The target is a DUF551 domain-containing protein: MRYTEYHAGKAVIKDKSLLSEAMEKLARYEDAEEKDRLGQWIPCSERLPEDNTDAIICFHNGEITEMRYLGNKIFQGIYKHTTKAIVAWMPLPEPYKEGEDE

The starting antibody Fv, numbered sequentially along its heavy (H:) and light (L:) chains, is: VH: EVQLLESGGGLVQPGGSLRLSCAASGFTFSDSMSSWVRQAPGKGLEWVSSIYWDDGETYYADSVKGRFTISRDNSKNTLYLQMNSLRAEDTAVYYCARVEELDEFGLNYKIVWGQGTTVTVSS VL: QAVLTQPASLSASPGASASLTCTLRSGGNIAFKPVYWYQQKPGSPPQYLLRYLSDSSKQQGSGVPSRFSGSKDASANAGILLISGLQSEDEADYYCMIFHSGRLVFGGGTKLTVL

Folding the sequences together gives this model.
Amino acid sequence: MRYTEYHAGKAVIKDKSLLSEAMEKLARYEDAEEKDRLGQWIPCSERLPEDNTDAIICFHNGEITEMRYLGNKIFQGIYKHTTKAIVAWMPLPEPYKEGEDE
Amino acid sequence: EVQLLESGGGLVQPGGSLRLSCAASGFTFSDSMSSWVRQAPGKGLEWVSSIYWDDGETYYADSVKGRFTISRDNSKNTLYLQMNSLRAEDTAVYYCARVEELDEFGLNYKIVWGQGTTVTVSS
Amino acid sequence: QAVLTQPASLSASPGASASLTCTLRSGGNIAFKPVYWYQQKPGSPPQYLLRYLSDSSKQQGSGVPSRFSGSKDASANAGILLISGLQSEDEADYYCMIFHSGRLVFGGGTKLTVL
């Protein structure tokens, strides 16, 4: 549902009665953007994944692979790597989930 | 060059125990893992357990969890597998597998395999 | 819960090429996982052949002939070992492997027969 419209190039709420829902939706988008970065590389110097989370990582030489972040600046592959070697990461996409009725 | 020598295999009755050892020569300390991999007669490779040398973190296949314990001794450069409550399906050649690091980032490495030690669990 | 599937057998003639597939049935997308290939002859431990993540991130095992190469088929979610110029000594079992969450995951192996 769209909660906003444009008047003179400025976004405004369609109806004041929708403000609470609009604020909840905005909060969800800000949370998702802050946490997952919408398809952008996240520098490890800026922030790290949650502990025990799988991520797509980028080594300083540009190589890309999947690894698990263990916490404490350590990524686990067959060899454990630190943020000395891994300079950026990206969240894995959520698994596709077929629509469940009911 | 890294060489791995497994020992401790043998014939044992169901319910018995064995301790496998894997001594390494030319081993270089690393933040990598070592593994036990087994192969039953005429079957494929099956991962059994892994341990990371730096912090000792361990992982086990469901088929051995609670019965087998992987460990390492840095001073003897040796990997161990304590096998308890052995079953007939544990009959296999057991290989020690270790990562040989070829660069400082762990991007260039190979897995070195031992010659294997045979465990036979039979009445 | 990663599962790798390989065909049980494959035959090819000397001098031809063989394409051995390794399909990731569960446990993610093969595009982001290095695929390791091993050759095993009877009575011997597995021998490392190569690792393939991408054309820009791959490694040939020491002493492994260049006629062994890796690739991937993204549409099939599969790693591929290509052996060109087949020789009688290439007759062996071939295993693929990936690393997943502290575990080594092996395919069931393909027996390659060189006729």

Every structure and binding outcome described here is predicted by computation; none has been measured.

## Mutant 1

L:Phe99Tyr/L:Ser101Arg, in CDR-L3, is predicted to improve binding. The serine only grazes target Arg68, whereas the longer arginine forms a salt bridge with target Asp54, though it sits near the like charge of Arg68. The tyrosine keeps the phenylalanine's contacts with target Gly77 and Ile78 but leaves Gln76. The salt bridge is a plausible source of the gain, but neither mutation is tested alone. This mutant becomes the parent.

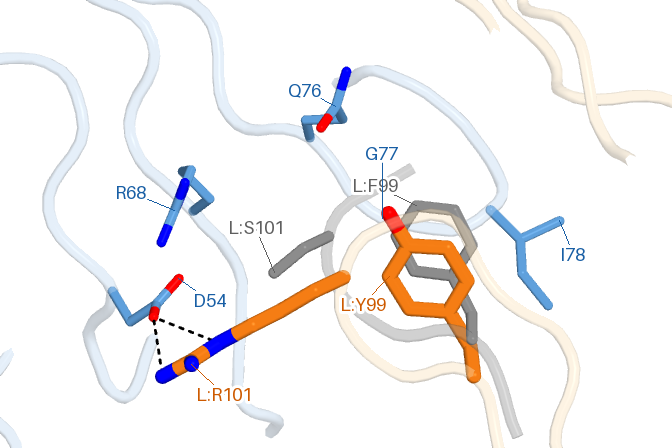
L:Phe99Tyr/L:Ser101Arg with target Asp54, Arg68, Gln76, Gly77 and Ile78, showing old side chains in gray, new ones in orange and target residues in blue. These views use one predicted model apiece and draw its polar contacts as dashes; the description keeps to bonds found in a majority of the models.

## Mutant 2

The predicted effect of L:Phe32Tyr, in CDR-L1, is neutral. Either ring rests against target Ile56 while the backbone hydrogen-bonds to target Thr65 and Glu66. Tyrosine also reaches target Ile64, without evident benefit, so the parent keeps phenylalanine.

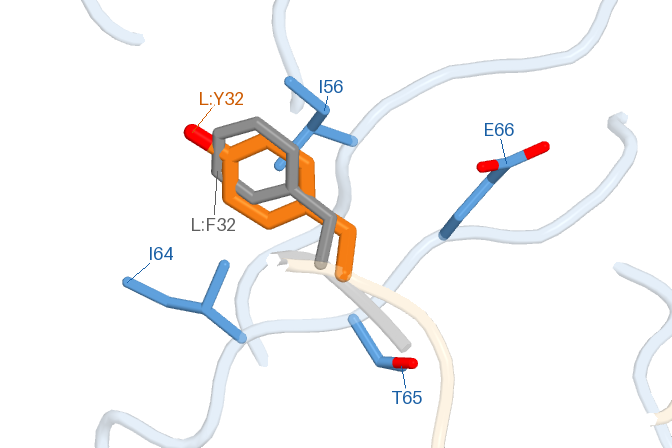
L:Phe32Tyr with target Ile56, Ile64, Thr65 and Glu66.

## Mutant 3

H:Ser32Trp, in CDR-H1, is predicted to impair binding. Tryptophan touches target Tyr79 as serine does, and the H:Glu101 backbone gains a hydrogen bond to that tyrosine. However, the flanking H:Asp31 and H:Met33 lose their backbone-to-backbone bonds with target Lys80 and Ile78. The bulky indole probably keeps the main chains from approaching closely. Serine stays.

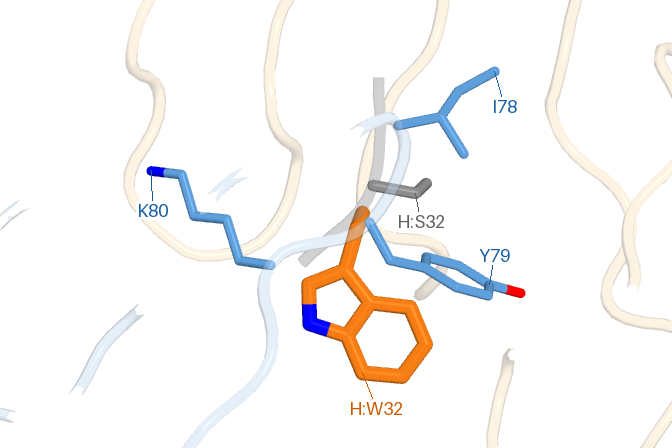
H:Ser32Trp with target Ile78, Tyr79 and Lys80.

## Mutant 4

With H:Asp55Tyr, in CDR-H2, predicted binding is essentially unchanged. A salt bridge to target Lys80 gives way to a glancing contact, and H:Glu57 loses its hydrogen bond to target Gln76. The neighboring H:Asp54 also pairs with Lys80, which may make this charge dispensable. The mutation is not kept.

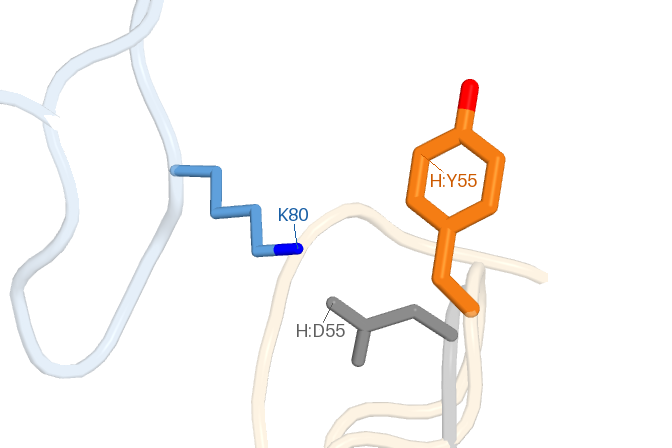
H:Asp55Tyr with target Lys80.

## Mutant 5

H:Ser32Tyr has a negative predicted effect. Contact with target Tyr79 persists, but hydrogen bonds disappear between H:Asp31 and target Lys80, H:Glu57 and target Gln76, and L:Phe32 and target Thr65. As with tryptophan, a larger side chain here seems to disturb how the rest of the antibody sits. The parent stands.

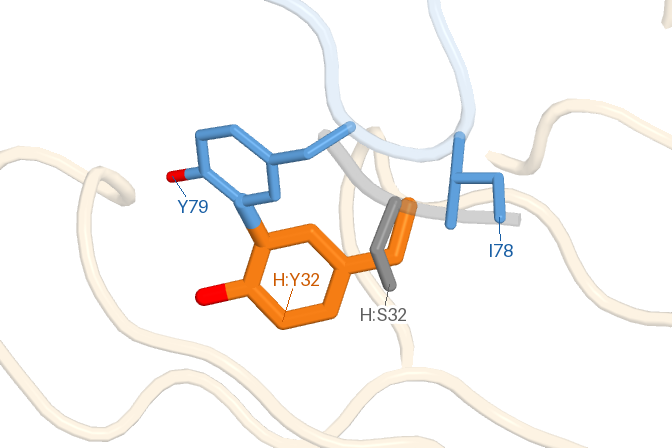
H:Ser32Tyr with target Ile78 and Tyr79.

## Mutant 6

L:Ser57Leu, in CDR-L2, is predicted to make little difference to binding. Leucine lies against target Glu63, as serine does. L:Ser54 and L:Ser56 gain hydrogen bonds to that glutamate and L:Phe32 settles against target Thr65, yet these additions bring no advantage, for reasons the contacts do not reveal. Serine is retained.

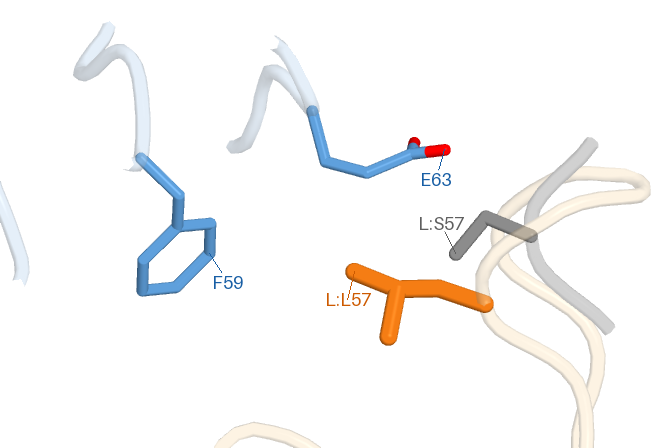
L:Ser57Leu with target Phe59 and Glu63, the parent superimposed on the mutant's pose.

## Mutant 7

For L:Pro34Asn/L:Leu104Trp, the predicted effect is neutral. In CDR-L1, asparagine is as marginal to target Thr65 as proline is. In CDR-L3, tryptophan makes real contact with target Ile78, which leucine only skims. L:Phe32 and L:Arg101 add packing against target Thr65 and Asp54, but H:Met33 loses its backbone bond to Ile78. Gains and losses may cancel, and neither mutation is carried forward.

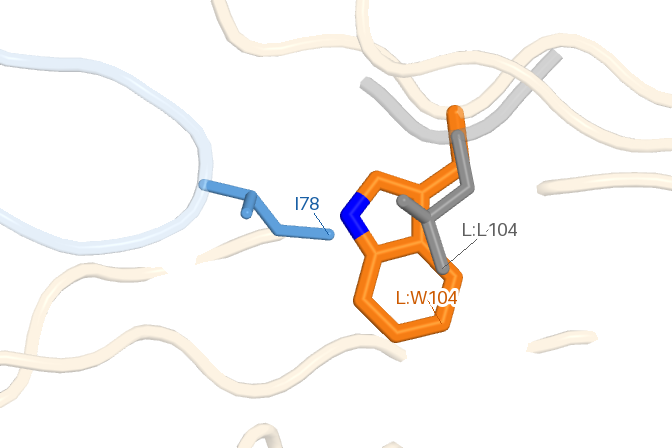
L:Leu104Trp with target Ile78.

## Mutant 8

L:Leu104Phe leaves predicted binding about level with the parent's. Like tryptophan, phenylalanine closes the gap to target Ile78, and H:Tyr109 picks up contact with target Tyr79. Ile78 is already surrounded by antibody side chains, so another ring may have little left to bury. Leucine remains.

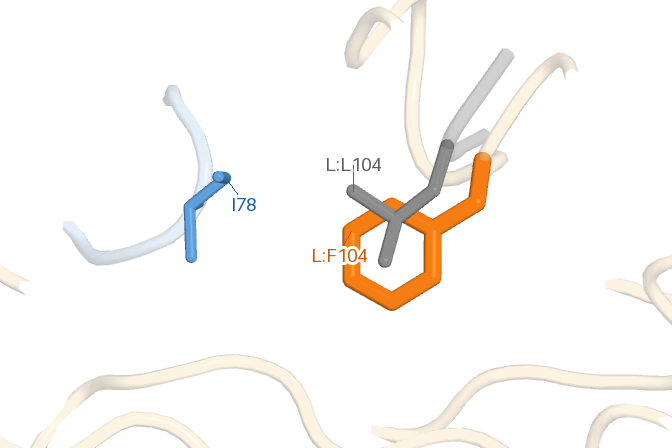
L:Leu104Phe with target Ile78.

## Mutant 9

H:Tyr52His, in CDR-H2, is predicted to diminish binding. Tyrosine spans target Gln76 and Lys80 and hydrogen-bonds to the backbone of target Gly77. Histidine engages only Gln76, through packing and a hydrogen bond. The backbone bonds of H:Asp31 and H:Met33 vanish too, along with the bond from H:Glu57 to Gln76. Tyrosine's longer reach probably helps hold this target segment against the heavy chain, and the parent keeps it.

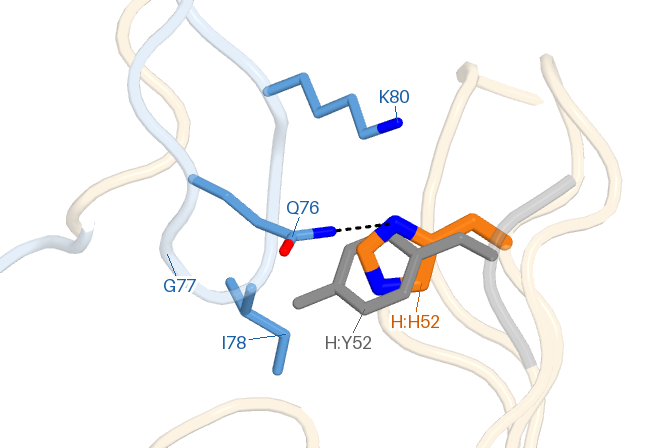
H:Tyr52His with target Gln76, Gly77, Ile78 and Lys80.

## Mutant 10

The predicted effect of H:Ser32Asp/L:Phe32Pro is negative. Aspartate still touches target Tyr79. Proline preserves the contact with target Ile56 and the backbone bonds, and adds packing against target Glu66. H:Glu57 loses its bond to target Gln76, but that also happens in the neutral mutant 4, so the contacts explain little. Placing a charge in a tight spot or removing an aromatic surface could each be costly. Both mutations are dropped.

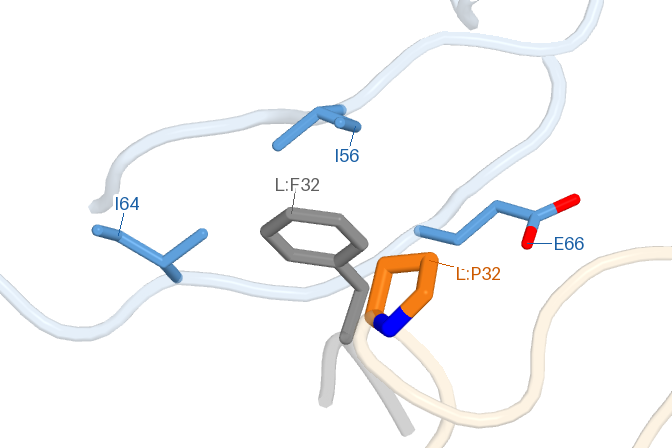
L:Phe32Pro with target Ile56, Ile64 and Glu66.

## Mutant 11

H:Asp31Thr, in CDR-H1, is predicted to boost binding. Aspartate leans on target Tyr79, whereas threonine lies against target Lys80, keeping the main-chain bond and adding one from its side chain to the Lys80 backbone. A hydroxyl can donate a hydrogen bond where a carboxylate cannot, which may explain the gain. Elsewhere, H:Tyr109 meets Tyr79 and H:Glu57 releases target Gln76. This is the new parent.

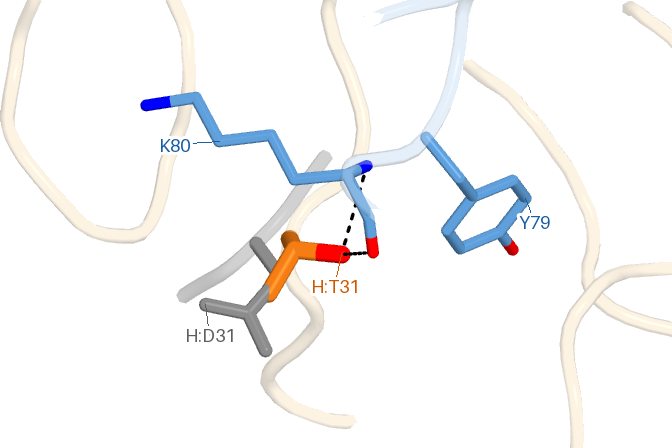
H:Asp31Thr with target Tyr79 and Lys80.

## Mutant 12

H:Thr31Ile/L:Phe32Val is predicted to impair binding. Isoleucine, branched like threonine but lacking its hydroxyl, gives up the interactions with target Lys80 and rests on Tyr79 instead. Valine keeps the backbone bonds and the contacts with target Ile64 and Thr65, but falls short of Ile56. L:Arg101 also shifts its packing from target Arg68 to Asp54. Either mutation could be responsible, and the parent is unchanged.

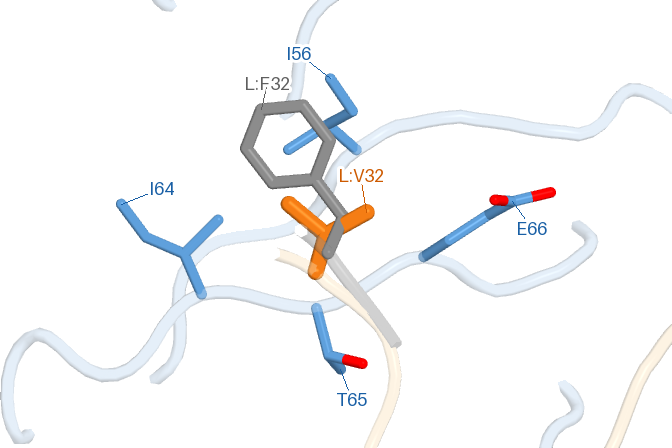
L:Phe32Val with target Ile56, Ile64, Thr65 and Glu66.

## Mutant 13

H:Tyr59Leu/L:Ser57Tyr has a strongly negative predicted effect. In CDR-H2, leucine loses tyrosine's hydrogen bond to target Gln76 and finds no lasting partner. In CDR-L2, the new tyrosine reaches target Phe59 and bonds to Glu63 through its backbone, where serine uses its side chain. Other light-chain contacts form, but H:Thr31 loses its main-chain bond to target Lys80, H:Val99 its contact with target Tyr79, and L:Tyr99 its bond to target Gly77. The pair may unseat this central segment, though the blame cannot be divided. Neither is kept.

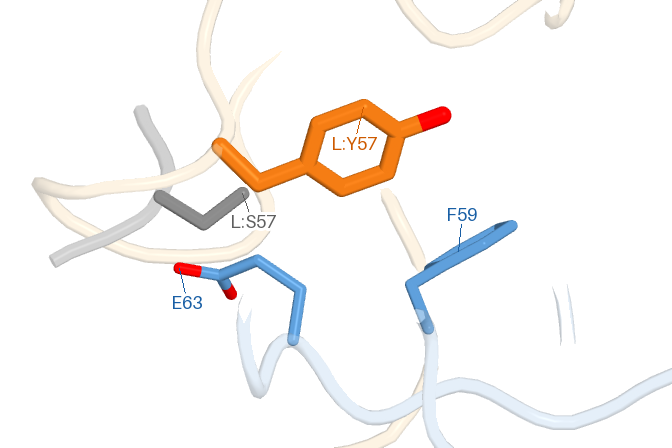
L:Ser57Tyr with target Phe59 and Glu63.

## Mutant 14

H:Gly106Ser, in CDR-H3, is predicted to boost binding greatly. Glycine merely brushes target Tyr79 and His81, while serine hydrogen-bonds to Tyr79 through its backbone. The backbones of H:Asp103 and H:Glu104 now bond to Tyr79 and His81 respectively, and H:Phe105 meets target Lys84. Because the new bonds come from the main chain, serine probably acts by favoring a better-fitting loop shape than flexible glycine does. The gain comes despite H:Thr31 losing its main-chain bond to target Lys80, H:Tyr52 leaving Lys80 and H:Val99 leaving Tyr79. The mutant becomes the parent.

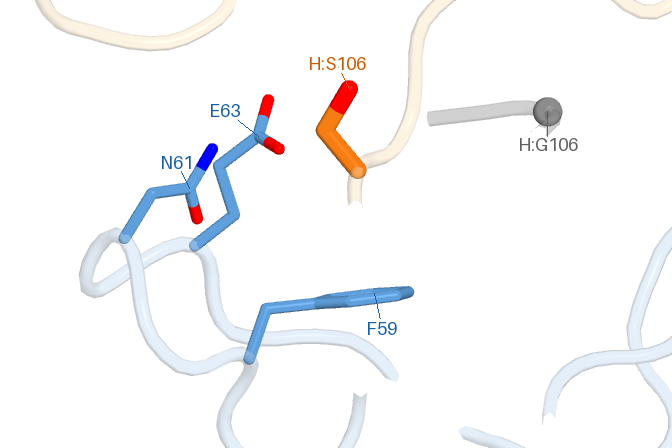
H:Gly106Ser with target Phe59, Asn61 and Glu63, the previous parent superimposed on the mutant's pose.

## Mutant 15

L:Pro34Ser is predicted neither to improve nor to impair binding. Proline scarcely reaches target Thr65 and serine makes no stable contact, although H:Tyr52 regains target Lys80. Together with the earlier asparagine, this suggests a peripheral position. Proline stays.

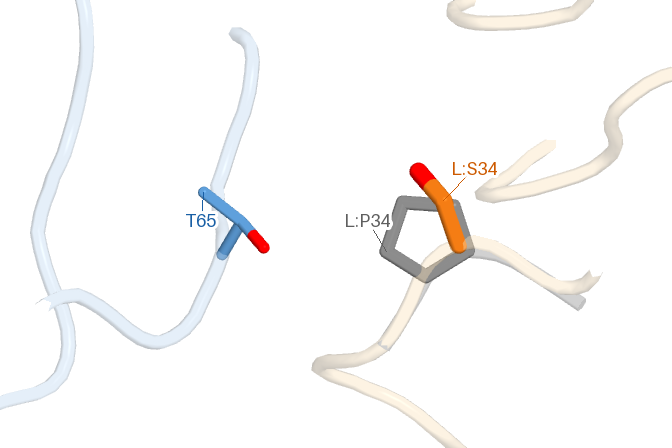
L:Pro34Ser with target Thr65.

## What the target wants

The best design is mutant 14, which carries H:Asp31Thr/H:Gly106Ser/L:Phe99Tyr/L:Ser101Arg and is predicted to bind far better than the starting antibody: VH: EVQLLESGGGLVQPGGSLRLSCAASGFTFSTSMSSWVRQAPGKGLEWVSSIYWDDGETYYADSVKGRFTISRDNSKNTLYLQMNSLRAEDTAVYYCARVEELDEFSLNYKIVWGQGTTVTVSS VL: QAVLTQPASLSASPGASASLTCTLRSGGNIAFKPVYWYQQKPGSPPQYLLRYLSDSSKQQGSGVPSRFSGSKDASANAGILLISGLQSEDEADYYCMIYHRGRLVFGGGTKLTVL

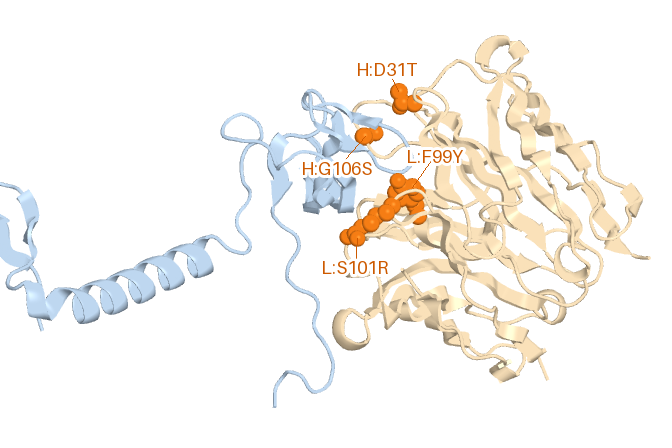
The final complex, with the target in pale blue, the antibody in pale orange and the mutated side chains as orange spheres.

The predictions favor a binder that closely follows target Gln76 through His81. H:Met33, H:Val99, H:Tyr109, H:Ile111 and L:Tyr99 enclose target Ile78 with hydrophobic surface, while the CDR-H3 backbone bonds to Tyr79 and His81. Small hydroxyl-bearing residues are preferred at H:31, H:32 and H:106, and tyrosine at H:52. Acidic CDR-H2 residues complement target Lys80, though H:Asp55 is replaceable.

On the light chain, the favored design has an aromatic ring at L:32 over target Ile56 and Ile64, with positive charges at L:33 and L:101 facing target Glu66 and Asp54.

The predictions argue against bulk at H:32 and histidine at H:52. Less certainly, since these changes come in pairs, they discourage removing the H:31 hydroxyl, shrinking L:32, or combining leucine at H:59 with tyrosine at L:57. Aromatic rings at L:104 and small polar residues at L:34 offer no predicted gain.